# Mutating an antibody Fv against a DUF4248 protein

The target is a DUF4248 domain-containing protein from Flexibacter flexilis DSM 6793, and the sequence used may be a single domain of it. The binder is an antibody Fv with a heavy chain (HC) and a light chain (LC).

Target: MKEKEANNFNFTAMSKAQITEAYNFRDFKSVHARIKDIVNIGRRKMFTPKEVSLIVDALGPFGSKP

Starting design: VH: QVQLQESGPGLVKPSETLSLTCTVSGGSIKSSSRAVGWIRQPPGKGLEWIGSIYLRGNTHYNPSLKSRVTISVDTSKNQFSLKMNSMTAADTAVYYCARLRSLPIPGRPGSVSIAVYYWGQGTLVTVSS VL: QSALTQPPSVSGAPGQRVAISCTGSSANVIGGNYVHWYQQLPRTAPKLLIYGNSNRPSGVPDRFSGSQSGTSASLVITGLQPEDEADYFCQSYDSSGYRLVFGTGTKVTVL

Every structure and outcome here is a computed prediction, with no experimental check. Numbering is sequential along each chain rather than by an antibody scheme, and residues without an HC or LC label belong to the target.

In the starting design, CDR-H2 lies along the end of a target helix and the loop that follows. HC Y54 covers D57 and L59 to P61, while the backbones of HC L55 and HC R56 hydrogen-bond to A58. Salt bridges join HC K30 and HC R56 to D37, HC R34 to D57, and HC R101 to E3. CDR-H3 rests on F9, F11 and F62, and the light chain reaches M1, F9, P61 and S64.

Each mutant is built on and compared with the reference, the best design so far, which is initially the starting design.

## HC Y54→V and LC Y51→N

With HC Y54→V in CDR-H2 and LC Y51→N in the framework, the modelled interface deteriorates. The valine keeps L59 and G60 but misses D57 and P61, and the asparagine gives up M1 and F9, only grazing N7. The pose shifts, and HC L55 loses its backbone bond to A58. Removing either ring could be responsible.

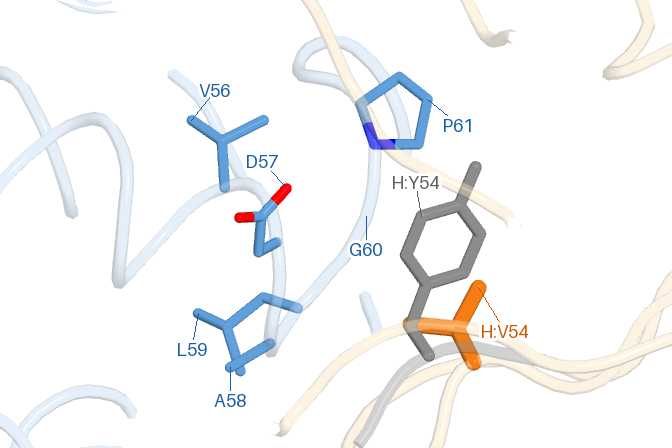
HC Y54→V beside target V56 to P61, with the old side chain in gray, the new one in orange and target residues in blue. These views use one predicted model apiece and draw its polar contacts as dashes; only those that persist from model to model count as bonds in the text.

## HC V112→R and LC Y98→Q

The mutant pairing HC V112→R in CDR-H3 with LC Y98→Q in CDR-L3 is far inferior by the score. In the reference, the valine sits against F11, P61 and F62, and the tyrosine against P61 and S64. The mutant cannot be placed reliably, so its contacts are unknown. A long, charged side chain plausibly suits that nonpolar patch poorly, but the two mutations are not separated.

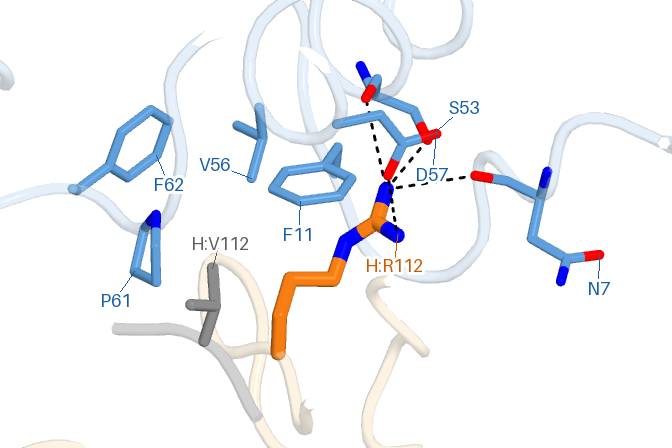
HC V112→R, with target residues including F11, P61 and F62.

## HC R56→F

HC R56→F in CDR-H2 leaves the modelled interface about level. The arginine's salt bridge to D37, hydrogen bond to the R34 backbone and contact with L59 all disappear. The phenylalanine lies against R34, I38 and A58 and keeps the backbone bond to A58. Nonpolar contact apparently can stand in for the charge here. The reference stays.

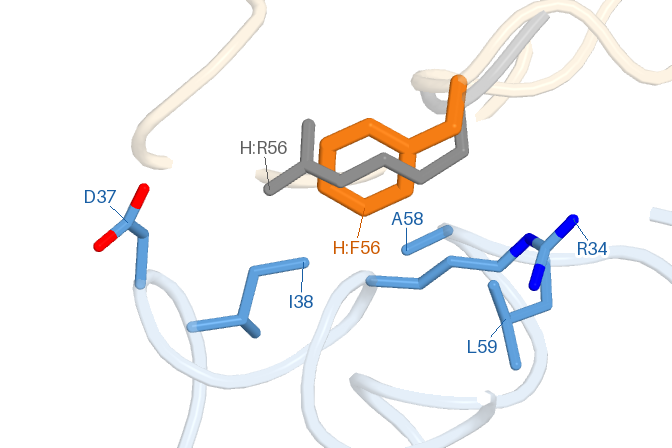
HC R56→F with target R34, D37, I38, A58 and L59.

## HC N58→V

The CDR-H2 mutant HC N58→V is predicted to bind worse. The asparagine hydrogen-bonds to S64 and the L59 backbone, whereas valine retains only the contact with P66. A new salt bridge from HC R99 to E3 does not make up the difference. This stretch of the target probably needs a polar partner.

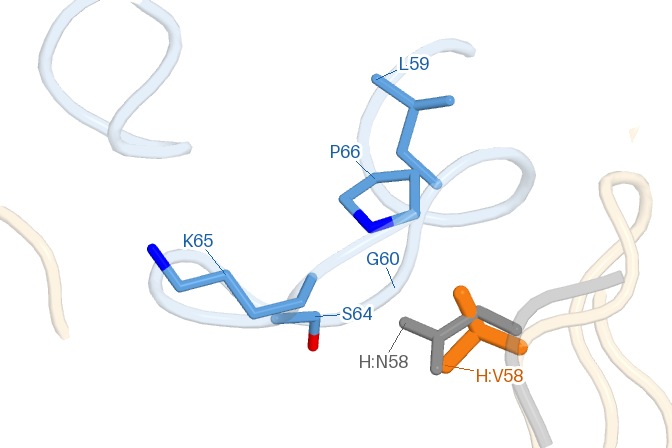
HC N58→V with target L59, G60 and S64 to P66.

## HC Y117→R and LC Y98→Q

Combining HC Y117→R in CDR-H3 with LC Y98→Q makes the modelled interface deteriorate. The arginine leaves M1 and only brushes E3, while the glutamine loses P61 and scarcely reaches S64. The hydrogen bond from HC N58 to L59 also goes. LC Y98→Q has now appeared in two inferior mutants, which casts suspicion on it without isolating it.

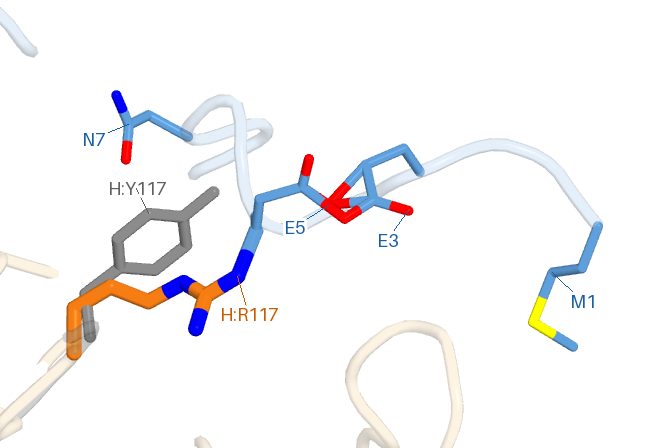
HC Y117→R with target M1, E3, E5 and N7.

## HC S33→R and LC Y93→H

HC S33→R in CDR-H1, together with LC Y93→H in CDR-L3, is inferior by the score. The arginine trades the serine's contact with L54 for I38 and a salt bridge to D37. The histidine loses the tyrosine's faint touch on P61. The pose shifts, parting HC Y54 from D57 and HC L55 from A58, which may cost more than the salt bridge returns.

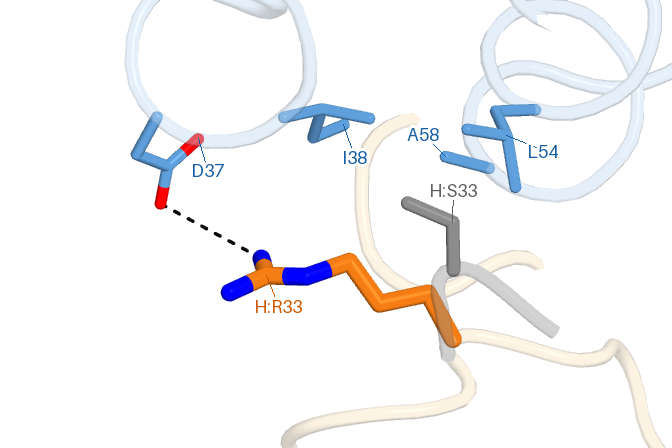
HC S33→R with target D37, I38, L54 and A58.

## HC R56→L and HC G110→L

With HC R56→L in CDR-H2 and HC G110→L in CDR-H3, the modelled interface improves. HC L56 gives up the arginine's polar side-chain contacts but nestles against I38 and A58, with its backbone bond intact. HC L110 meets F62, which the glycine hardly reached, and HC R101 gains a salt bridge to E5. Both leucines cover nonpolar surface, a likely benefit, though neither can be credited alone. This mutant becomes the reference.

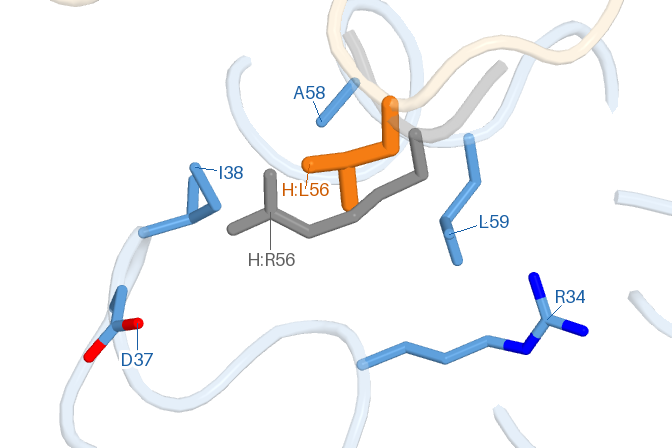
HC R56→L with target R34, D37, I38, A58 and L59.

## HC S102→T

HC S102→T in CDR-H3 is predicted to bind better. The serine touches F11 and hydrogen-bonds to D57, while the threonine instead leans on V56. Elsewhere, HC H60 gains P61 as HC V112 loses it, and a backbone bond from LC S58 to E5 replaces the salt bridge there. The extra methyl group may suit V56, although the rearrangement blurs the cause. The mutation is carried forward.

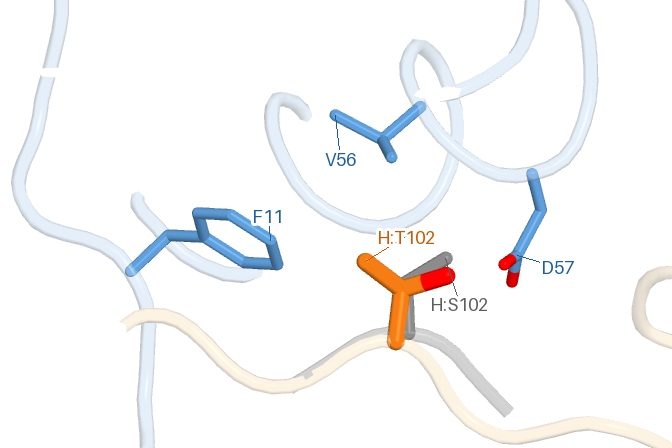
HC S102→T with target F11, V56 and D57.

## HC L103→Q

For HC L103→Q in CDR-H3, the modelled interface is essentially unchanged. The leucine rests on F9, whereas the glutamine only skims N10 and F11. LC Y98 gains a hydrogen bond to the S64 backbone, and LC S58 loses its bond to E5. The leucine's contact seems dispensable, perhaps because HC P104 also covers F9. The reference keeps the leucine.

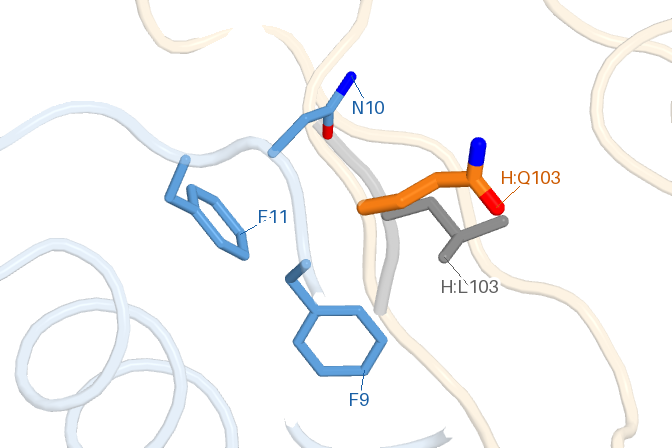
HC L103→Q with target F9, N10 and F11.

## HC Y54→L

On its own, HC Y54→L is predicted to bind far worse. The tyrosine spans D57, L59, G60 and P61, but leucine reaches only A58 and L59. HC L55 loses the backbone bond it makes to D57 in the reference, and HC N58 loses its bond to L59. Hydrophobicity alone seems insufficient here, and the broad, flat ring probably helps seat the whole of CDR-H2.

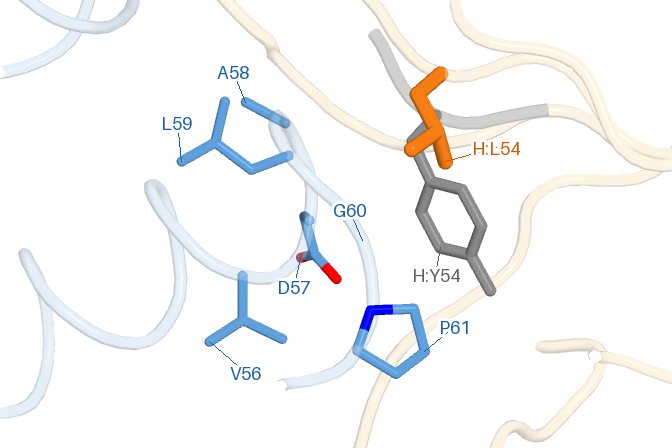
HC Y54→L with target V56 to P61.

## HC Y54→R and LC S58→A

Under HC Y54→R and LC S58→A, the latter in CDR-L2, the modelled interface deteriorates sharply. The arginine hydrogen-bonds to the backbones of V56 and D57 and keeps L59 and G60, but not P61. Both the HC R34 salt bridge and the HC L55 backbone bond to D57 vanish. The alanine loses the serine's bond to E5. Loss of the ring is the likelier cause, given the leucine result.

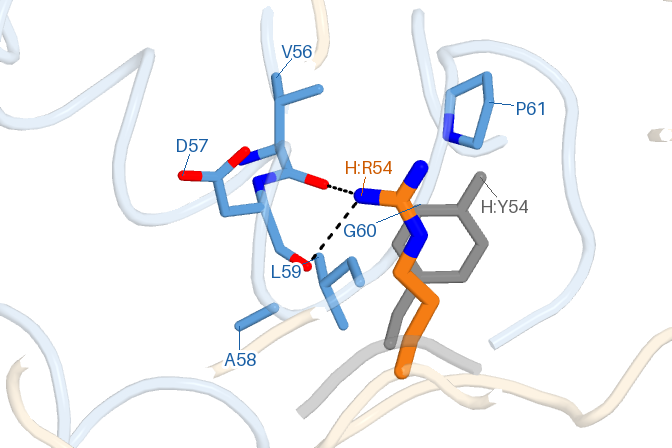
HC Y54→R with target V56 to P61.

## HC R99→N and HC Y117→N

The CDR-H3 pair HC R99→N and HC Y117→N is superior by the score. The reference's salt bridge from HC R99 to E3 and contact from HC Y117 to M1 both go, and neither asparagine touches the target consistently. HC R34 picks up L54, while HC Y54 loses L59 and LC S58 loses its bond to E5. These contacts do not explain the gain, but they suggest that the target's N-terminal tip is dispensable. Both mutations enter the reference.

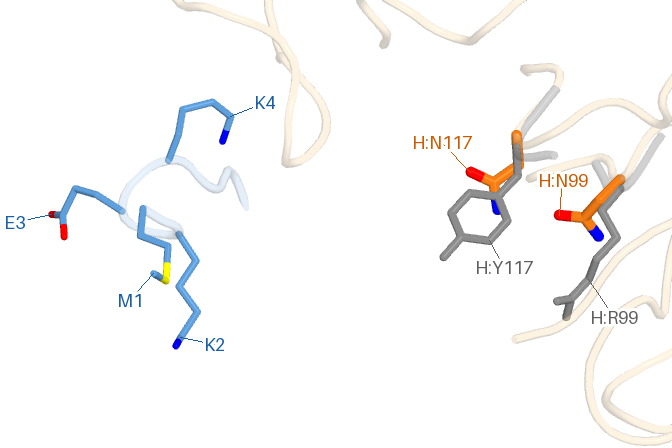
HC R99→N and HC Y117→N with target M1 to K4.

## HC L56→I and LC N55→L

The mutant carrying HC L56→I and, in CDR-L2, LC N55→L is predicted to bind worse. The isoleucine keeps A58 but leaves I38 for R34, L59 and P66. The backbone bond from HC L55 moves from D57 to A58. LC L55 touches F9 just as the asparagine does, while LC Y51 loses it. Either mutation could contribute.

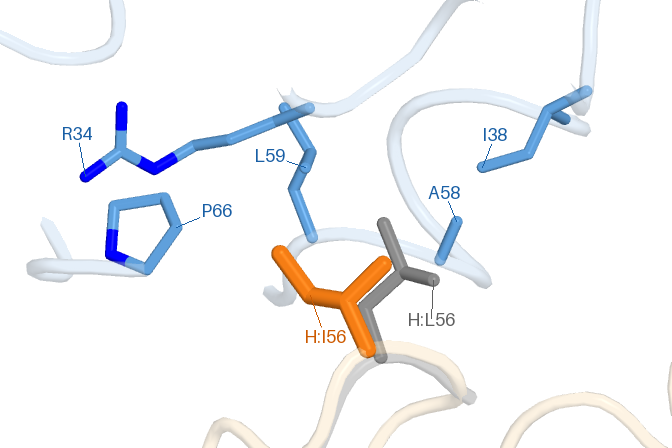
HC L56→I with target R34, I38, A58, L59 and P66.

## HC Y54→P and HC L103→K

HC Y54→P with HC L103→K is far inferior by the score. The proline touches L59 and G60 but loses D57 and P61, and the lysine leaves F9 and merely grazes V56. The pose shifts, and HC L55 comes away from D57 and A58. Since HC position 103 tolerates glutamine, the missing ring and proline's backbone constraint are the stronger suspects.

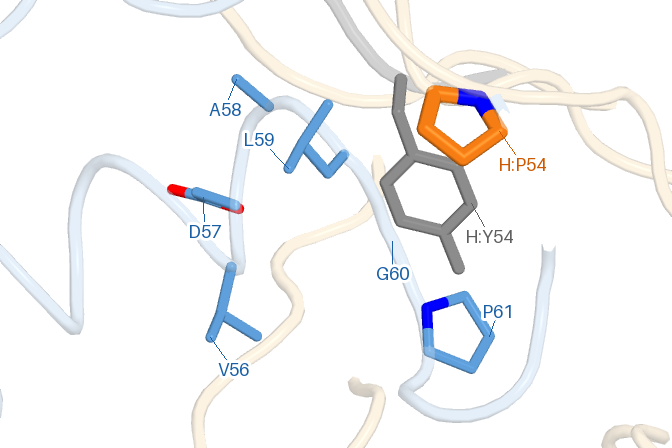
HC Y54→P with target V56 to P61.

## HC L56→I

With HC L56→I alone, the modelled interface deteriorates, so this mutation needs no help from LC N55→L to do harm. Again the isoleucine loses I38 and reaches R34, L59 and P66. Arginine, phenylalanine and leucine all touch I38, so branching next to the backbone may steer the side chain away from a useful partner.

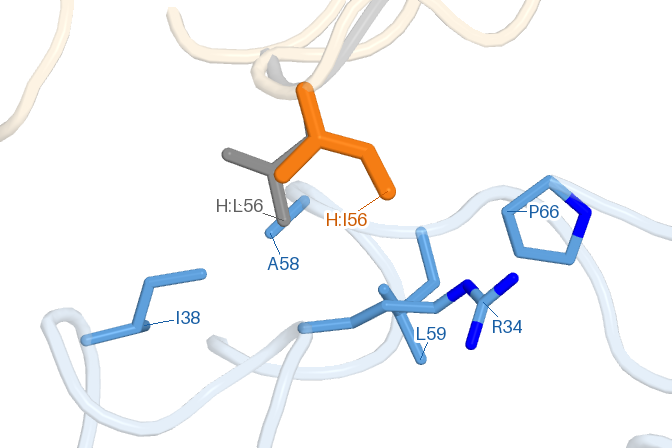
HC L56→I with target R34, I38, A58, L59 and P66.

## The resulting design

The best design carries HC R56→L, HC R99→N, HC S102→T, HC G110→L and HC Y117→N, with the light chain unchanged. It is predicted to bind far better than the starting design, and its interface is modelled with confidence.

Final design: VH: QVQLQESGPGLVKPSETLSLTCTVSGGSIKSSSRAVGWIRQPPGKGLEWIGSIYLLGNTHYNPSLKSRVTISVDTSKNQFSLKMNSMTAADTAVYYCANLRTLPIPGRPLSVSIAVNYWGQGTLVTVSS VL: QSALTQPPSVSGAPGQRVAISCTGSSANVIGGNYVHWYQQLPRTAPKLLIYGNSNRPSGVPDRFSGSQSGTSASLVITGLQPEDEADYFCQSYDSSGYRLVFGTGTKVTVL

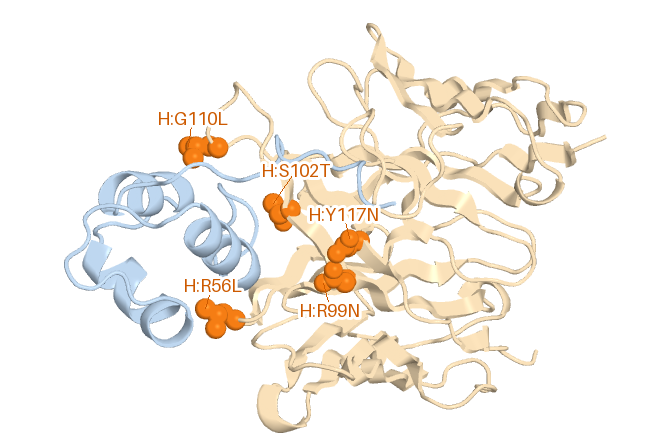
The whole final complex, with the target in pale blue, the binder in pale orange and side chains that differ from the start as orange spheres.

## What this target wants

The predictions favor a CDR-H2 seated along D57 to P66. That means tyrosine at HC 54 over D57, G60 and P61, backbone bonds from HC L55 and HC L56 to D57 and A58, and a polar asparagine at HC 58 for L59 and S64. Leucine at HC 56 reaches I38, and HC R34 pairs with D57 alongside.

In CDR-H3 they favor threonine at HC 102 against V56, with nonpolar HC P104, HC L110 and HC V112 covering F9, F11, A22 and F62. LC Y34, LC Y51 and LC N55 surround F9, and LC Y98 meets G63 and S64, though none of these light-chain residues is tested alone.

The predictions argue against replacing HC Y54, and against isoleucine at HC 56 or valine at HC 58. On evidence from paired mutations only, they also disfavor arginine at HC 112 and glutamine at LC 98. Salt bridges to D37 and E3 and contacts with M1 appear optional, and are not worth pursuing at the expense of the CDR-H2 fit.